Minibinder variants against a DUF4625 domain-containing protein from Sphingobacteriaceae

The binder covers a patch of strands and adjoining loops on a DUF4625 domain-containing protein from Sphingobacteriaceae. The strands offer a partly hydrophobic surface, while a neighbouring loop presents arginine, serine and tyrosine side chains. All structures and binding effects described here are computed predictions, not experimental results.

Target sequence: MYILRNYFMIAAVSLAAISFSSCSKDDPVPEIDQEEYDGTILTFTEGHYHDDEFHAEGDTLQVRFIRGSDRPYPSHVHLHAGEQYQLDIAMFKNGQNTTAEFGENEHQWFFLGAPADVLDYTYTDNRVGFKGVFTVNKASEGFDLQLVLRHGLDKSQPAAQSWNSPNYREAGGSDDFNKSFELHPVDEGHDHE

Starting binder sequence: QSRYLEYLRLMVQFGFDFEDLDDFAEYWADNGYADPDSEADRAEVRRDYRLFRRLAEARRRAQ

Predicted structure:
Amino acid sequence: MYILRNYFMIAAVSLAAISFSSCSKDDPVPEIDQEEYDGTILTFTEGHYHDDEFHAEGDTLQVRFIRGSDRPYPSHVHLHAGEQYQLDIAMFKNGQNTTAEFGENEHQWFFLGAPADVLDYTYTDNRVGFKGVFTVNKASEGFDLQLVLRHGLDKSQPAAQSWNSPNYREAGGSDDFNKSFELHPVDEGHDHE
Amino acid sequence: QSRYLEYLRLMVQFGFDFEDLDDFAEYWADNGYADPDSEADRAEVRRDYRLFRRLAEARRRAQ
């Protein structure tokens, strides 16, 4: 009795994993995942975070993702060392911005892959991550910044206490988003090389 | 009709502003939608780029 129930639960998880591995160059375009959002827009705004407020200076950069692709557009962005950027993330489903529908008790963004001492991040939306501030401490080689949105996690767990937790899965939940873009922290005056 | 029509519509909706055909083709190849060494695939990519441009223009006119 218990063995059959365990196999059923394992099989259900395995079916979800199978849909994740359907990438082939010669195949027809894969069927659209019904749980995937239509599009996601990352907006980085240069400015200064002071006294729990962000003061934008007007310059913005955007990175876009669409359903059915793990590839960002554009492929990479440059952020200036010594500067701060507010990140706003907007997620769209059925033609509508659904960002406000993400409950703060059940959701958290994690940002992974930055080399040591290159980035700091501060949540400004009760540790969810649809709005927060990156500080670019120094220039480095380009790297993939992985963005993970978890749903149904236990945010009280140690694995959910930092923005860049490598063990974020230990807090439970499942991915609503897991994609990367290439980030280049550059010294001022090196953007155009 | 293009087999990528739904994706082209999403790209227009989310403001993909490809600079030119080469930029579009690179994005297509990176996604694994086209083999850049196949003339048949390159021809399909050129047709899809023209379709993308028409869809983008149609959206601008509707706004």
């Amino acid at each position: 009795m218990y063995i059959l129930r365990n196999y059923f639960m394992i099989a259900a998880v395995s079916l979800a994993a199978i849909s994740f591995s359907s990438c082939s160059k010669d195949d027809p375009v894969p069927e659209i995942d019904q749980e995937e959002y239509d599009g996601t827009i990352l907006t980085f705004t240069e400015g200064h975070y002071h006294d729990d407020e962000f003061h934008a200076e007007g310059d913005t950069l955007q990175v876009r993702f669409i359903r059915g692709s793990d590839r960002p557009y554009p492929s990479h962005v440059h952020l200036h060392a010594g500067e701060q950027y507010q990140l706003d993330i907007a997620m769209f489903k059925n033609g509508q911005n659904t960002t406000a529908e993400f409950g703060e008790n059940e959701h958290q963004w994690f940002f992974l892959g930055a080399p040591a001492d290159v980035l700091d991040y501060t949540y400004t939306d009760n540790r969810v991550g649809f709005k927060g501030v990156f500080t670019v401490n120094k220039a480095s080689e380009g790297f993939d910044l992985q963005l993970v949105l978890r749903h149904g996690l236990d945010k009280s767990q140690p694995a959910a206490q930092s923005w860049n937790s490598p063990n974020y899965r230990e807090a439970g939940g499942s991915d609503d988003f897991n994609k990367s873009f290439e980030l280049h922290p550059v010294d001022e005056g090196h953007d155009h090389e | 009709q293009s087999r990528y029509l739904e994706y082209l519509r999403l790209m227009v909706q989310f403001g993909f502003d490809f600079e030119d055909l080469d930029d579009f083709a690179e994005y297509w190849a990176d996604n694994g939608y086209a083999d850049p060494d196949s003339e048949a695939d390159r021809a399909e990519v050129r047709r899809d780029y023209r379709l993308f441009r028409r869809l983008a223009e149609a959206r601008r006119r509707a706004q």

In the starting model, L10, M11 and F14 of the binder's first helix gather around target I66. Binder loop residues F16, D17 and F18 meet target Y73, and the second helix lies against target S69, R71 and Y73. Each mutant is compared with the template, the best design up to that point, beginning with this one. All mutations are in the binder.

The E6F/F14D mutant is predicted to bind more weakly and is set aside. In a different pose, position 6 trades its salt bridge with target R67 for packing against target Y37, R64 and I66. F14 rests on target D38, G39, I41, I66 and F92, whereas D14 instead hydrogen-bonds to target Y73. Losing this aromatic cover is plausibly costly, but the two mutations are not separated.

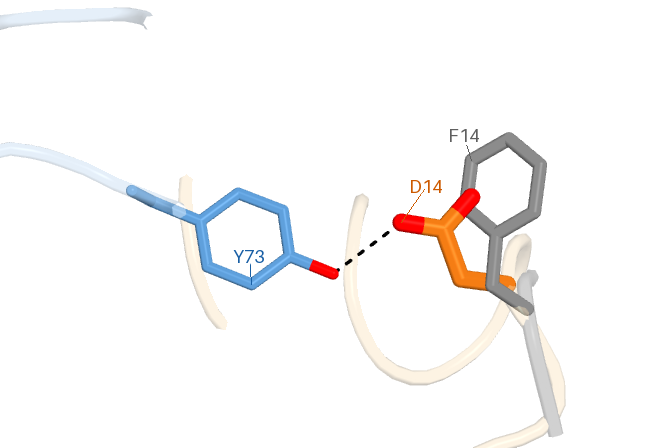
F14D near target Y73, with the old binder laid onto the new pose; in close-ups the old side chain is gray, the new one orange and target residues blue. Only one of the repeated predictions is pictured each time, with dashes for its possible hydrogen bonds; the text goes by what most predictions agree on, which may be fewer bonds.

E19K/W28M is predicted to bind more tightly and becomes the template. Loop position 19 only grazes target Y73 with either charge, and position 28 in the second helix has no lasting target contact before or after. The contacts do not explain the gain.

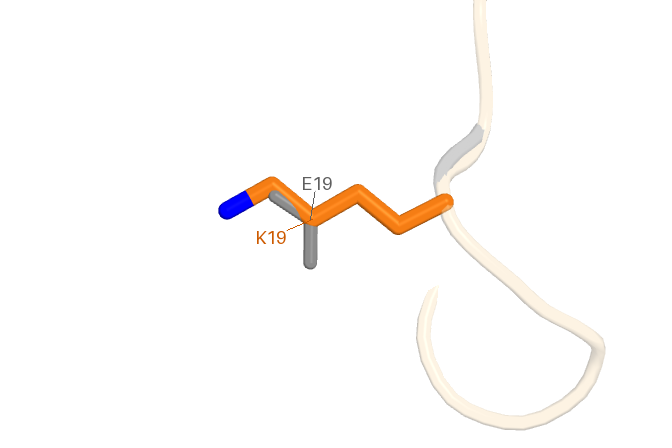
E19K, with the old binder laid onto the new pose and no target residue close enough to draw.

Y4H leaves predicted binding about the same and is not kept. Neither tyrosine nor histidine at this N-terminal loop position engages the target consistently.

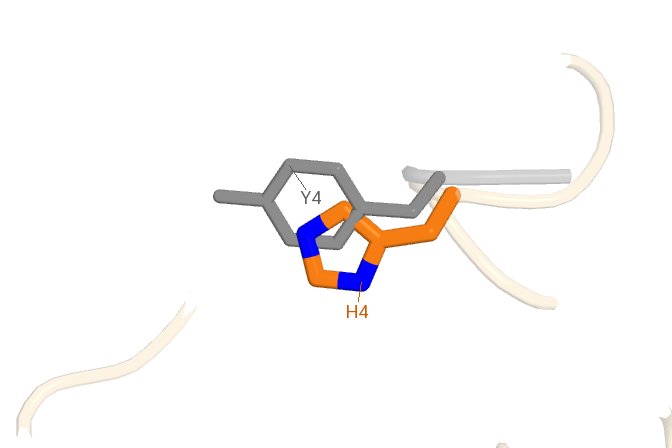
Y4H, with no target residue close enough to draw.

With R59H, predicted binding is also essentially unchanged, and the template stands. This third-helix position has no persistent contact in either form, suggesting that its charge matters little.

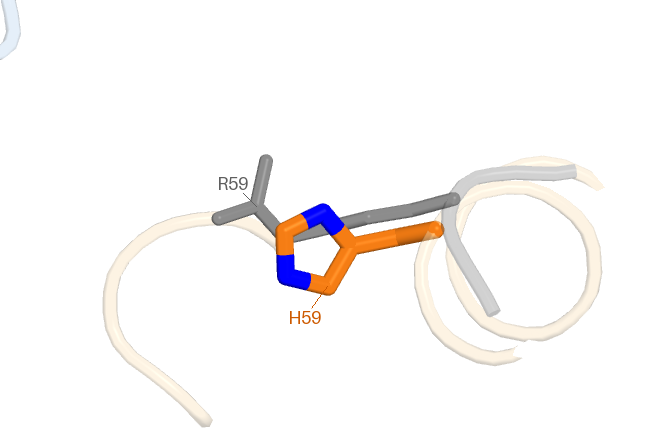
R59H, with no target residue within drawing range.

N31D/D35E is predicted to bind more weakly and is dropped. N31 in the second helix hydrogen-bonds to target S69 and leans on target R71, while D31 merely brushes S69. Loop position 35 stays out of regular contact. As the pose shifts, binder Y7 gains contacts with target I66 and S69, but binder M11 leaves I66 and binder Y33 loses the template's hydrogen bond to the target G68 backbone. Aspartate's lack of a side-chain hydrogen-bond donor may matter, although D35E could contribute.

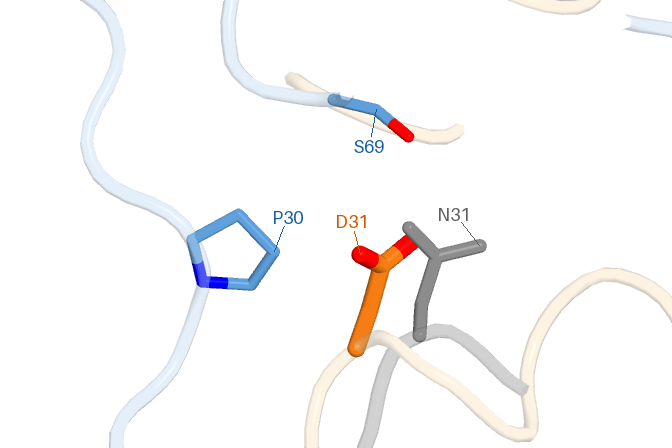
N31D near target P30 and S69, with the old binder laid onto the new pose.

For F18N/D35W, the prediction is much weaker binding, so neither mutation is kept. In the template, F18 lies against target Y73 and D35 has no stable target partner. The mutant cannot be placed reliably, leaving its contacts unknown. Removal of the aromatic pairing is one possible cause.

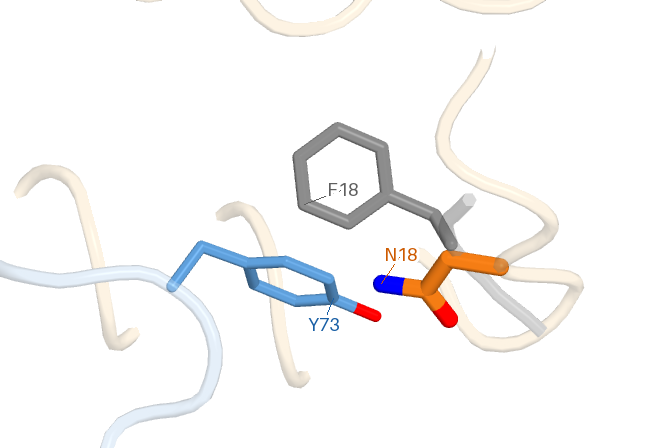
F18N beside target Y73, with the mutant laid onto the template's pose.

L10F is predicted to bind far more weakly and is discarded. The first-helix leucine sits against target I66 and R67. Phenylalanine touches both and also reaches target D38, but the pose shifts. The rigid ring may be too bulky to fit without displacing the binder.

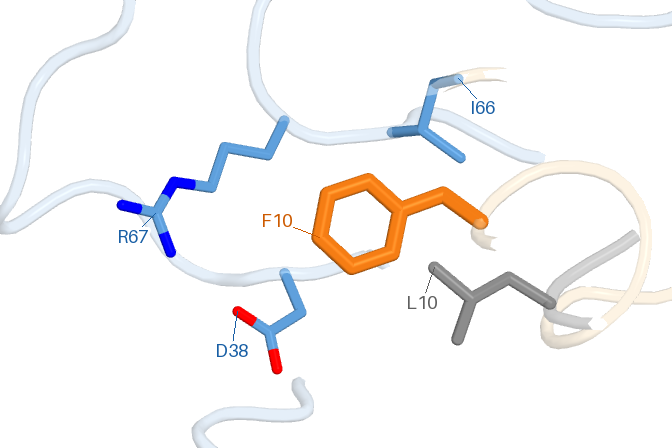
L10F with target D38, I66 and R67.

F18M weakens predicted binding and is not retained. Methionine still meets target Y73, but binder D23 loses its hydrogen bond to that tyrosine, binder Y27 loses its packing against it, and binder M11 parts from target I66. The phenylalanine ring may organize this region in a way that a flexible side chain cannot.

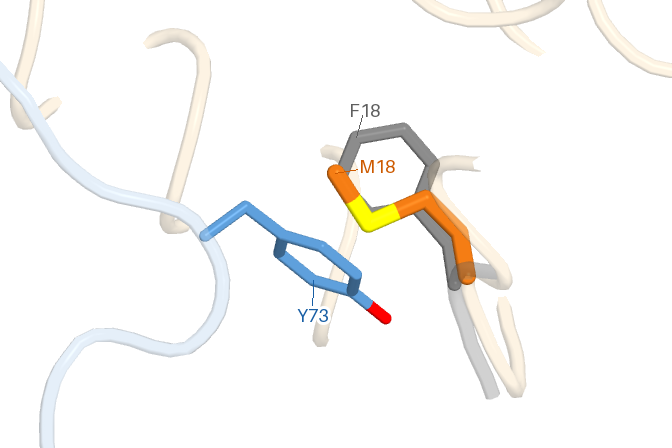
F18M beside target Y73, with the old binder laid onto the new pose.

The M11F mutant is predicted to bind more weakly, so methionine stays. Both side chains reach from the first helix to target I66. In the mutant, binder Y7 also contacts I66, and binder G15 gains a backbone hydrogen bond to target R64. These additions do not account for the loss, though methionine may simply adapt better to the space.

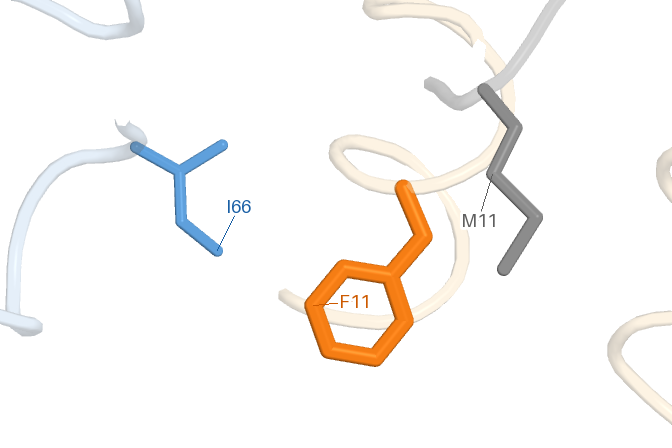
M11F beside target I66.

Y7P/R59H is predicted to bind more tightly, and both mutations enter the template. Y7 in the first helix lies against target G68, whereas P7 only skims target I66, and the bond from binder Y33 to the G68 backbone disappears. Position 59 still has no regular contact. Because R59H alone is neutral on the same template, Y7P probably supplies the gain. The contacts do not show why, but proline might reshape the early part of the helix.

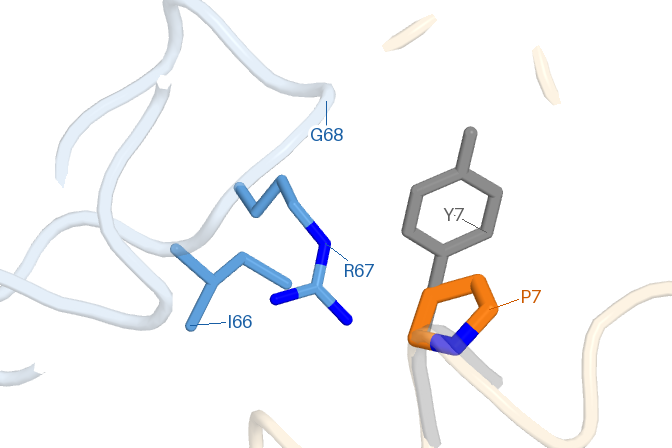
Y7P with target I66, R67 and G68.

With F18S, the binder is predicted to bind much more weakly, and the mutation is rejected. A small polar group replaces the ring that meets target Y73, and no dependable binding arrangement emerges. Together with F18M and the mutant containing F18N, this suggests a need for a large aromatic side chain here.

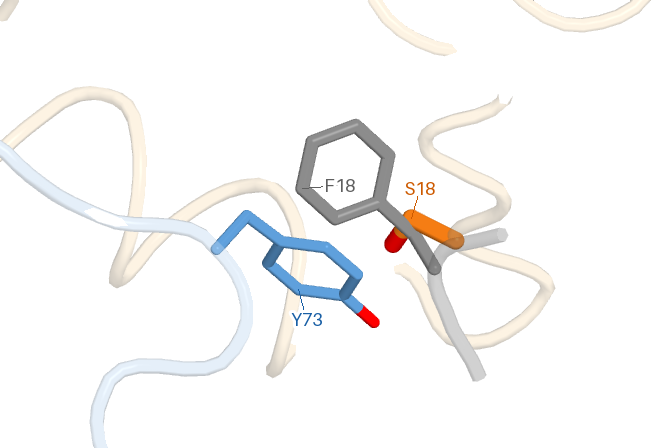
F18S beside target Y73, with the mutant laid onto the template's pose.

N31S gives tighter predicted binding and is carried forward. Serine preserves the hydrogen bond to target S69 but gives up asparagine's packing against target R71. That arginine now forms salt bridges with binder E26 and D30, the latter losing its backbone hydrogen bond to it, and binder Y33 regains its bond to the target G68 backbone. A smaller polar residue may leave R71 room to pair with the acidic second helix.

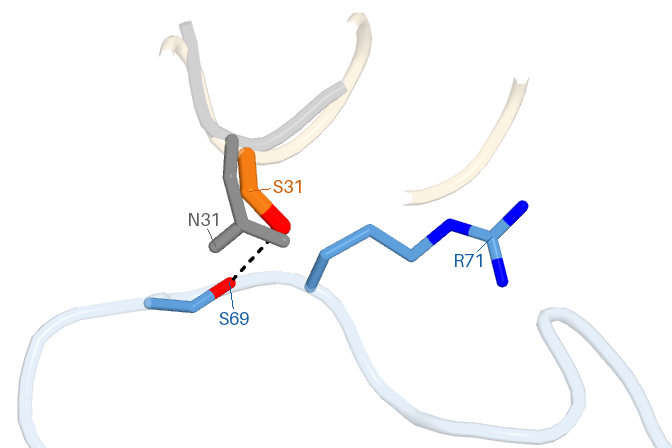
N31S with target S69 and R71, with the old binder laid onto the new pose.

R9L/S31R is predicted to bind far more weakly, leaving the template unchanged. In the template, first-helix R9 has no sustained target contact and S31 bonds to target S69, but the mutant's placement is too uncertain to describe. Arginine at position 31 could crowd and repel target R71, although an effect of R9L cannot be excluded.

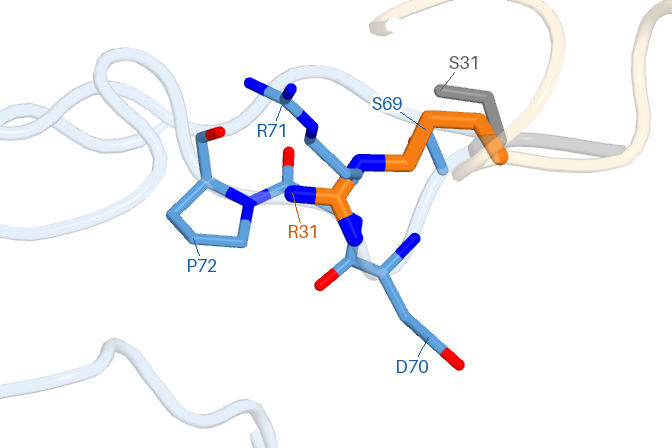
S31R with target S69, D70, R71 and P72, with the mutant laid onto the template's pose.

E6Q/K19R makes little difference to predicted binding and is not adopted. Glutamine gives up the salt bridge to target R67, and R19 remains as marginal to target Y73 as K19. The salt bridge appears to contribute little.

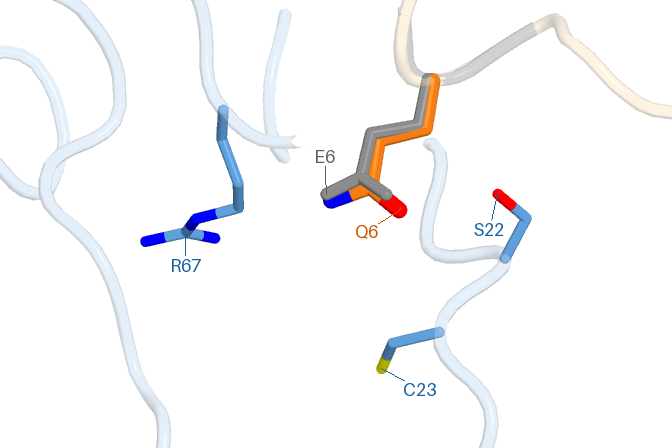
E6Q with target S22, C23 and R67, with the old binder laid onto the new pose.

The D17K/Y27H mutant is predicted to bind much more weakly and is set aside. Position 17 keeps its backbone hydrogen bond to target Y73. Y27 in the second helix spans target R71 and Y73, whereas H27 contacts only R71, to which it hydrogen-bonds. The links from binder D23 to target Y73 and from binder E26 to target R71 also break. Either the smaller ring or the charge reversal facing an arginine-rich surface could be responsible.

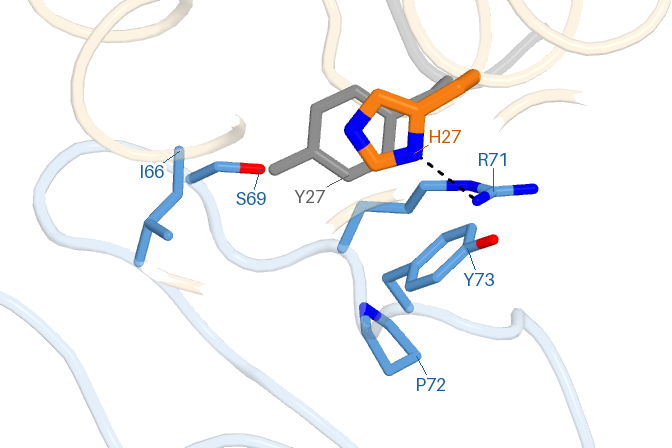
Y27H with target I66, S69, R71, P72 and Y73.

For F16E/D17W, predicted binding is far weaker, and the template stands. F16 normally covers target R64, I66 and Y73, next to the backbone bond from D17 to Y73. The mutant has no trustworthy pose. A charge on this largely nonpolar contact and a bulky tryptophan in the loop are both plausible causes.

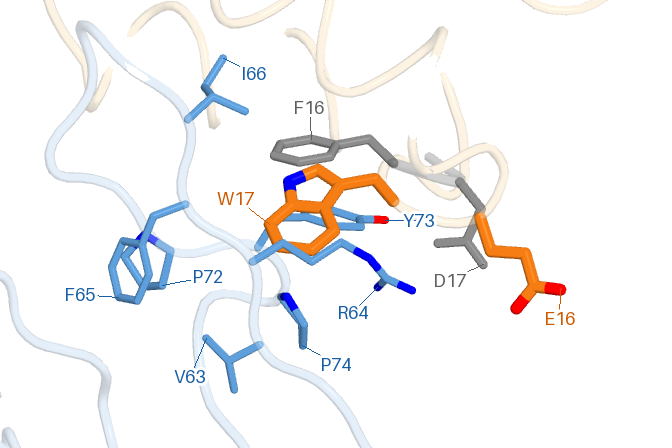
F16E/D17W with target residues including R64, I66 and Y73, with the mutant laid onto the template's pose.

E6L is predicted to bind about as tightly as the template and is not kept. The salt bridge to target R67 gives way to a glancing contact, and binder L10 also loses touch with R67. As with E6Q/K19R, pairing with this arginine seems dispensable.

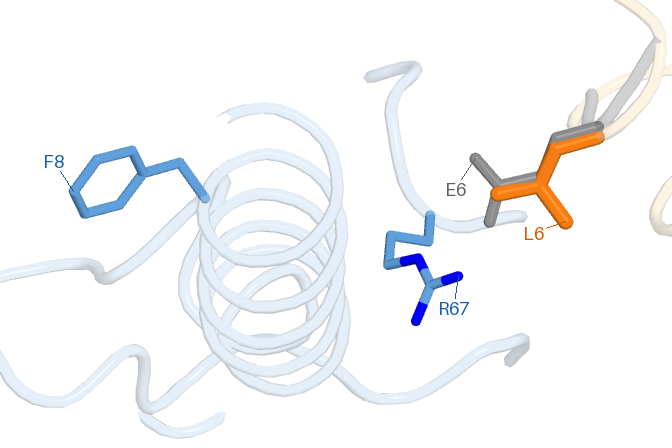
E6L with target F8 and R67.

The best design in the series carries Y7P/E19K/W28M/N31S/R59H. It is predicted to bind much more tightly than the starting design, and its interface is modelled with confidence.

Final binder sequence: QSRYLEPLRLMVQFGFDFKDLDDFAEYMADSGYADPDSEADRAEVRRDYRLFRRLAEAHRRAQ

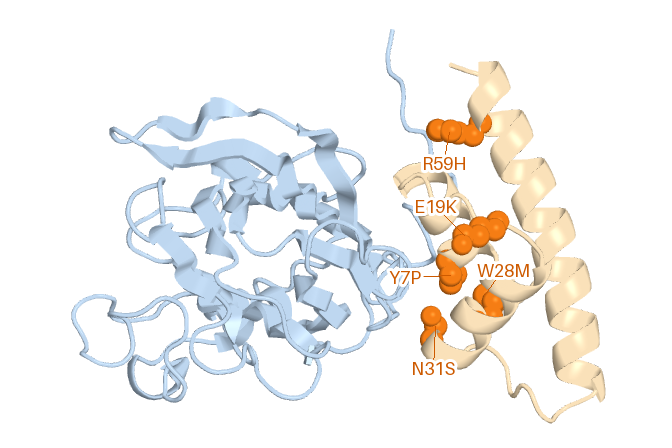
The final complex, with the target pale blue, the binder pale orange and side chains that differ from the start as orange spheres.

Against this target, the predictions favor hydrophobic cover of target I66 and its neighbours by binder L10, M11, F14 and F16, and enclosure of target Y73 by binder F16, F18 and Y27, with hydrogen bonds from D23 and the D17 backbone. Single mutations support phenylalanine at position 18, and leucine and methionine over phenylalanine at 10 and 11. The case for F14, F16 and Y27 rests on their contacts and on double mutants. In the second helix, the predictions favor a small hydrogen-bonding serine at 31 facing target S69, with acidic E26 and D30 beside target R71.

At the margins, proline at binder position 7 and the K19/M28 pair are favored for reasons the contacts leave open, while positions 4, 6 and 59 tolerate some change. The predictions argue against adding bulk at 10 or 11 and against removing the ring at 18. Less certainly, they also disfavor charged side chains at 14, 16 or 31, and lysine at 17 combined with histidine at 27.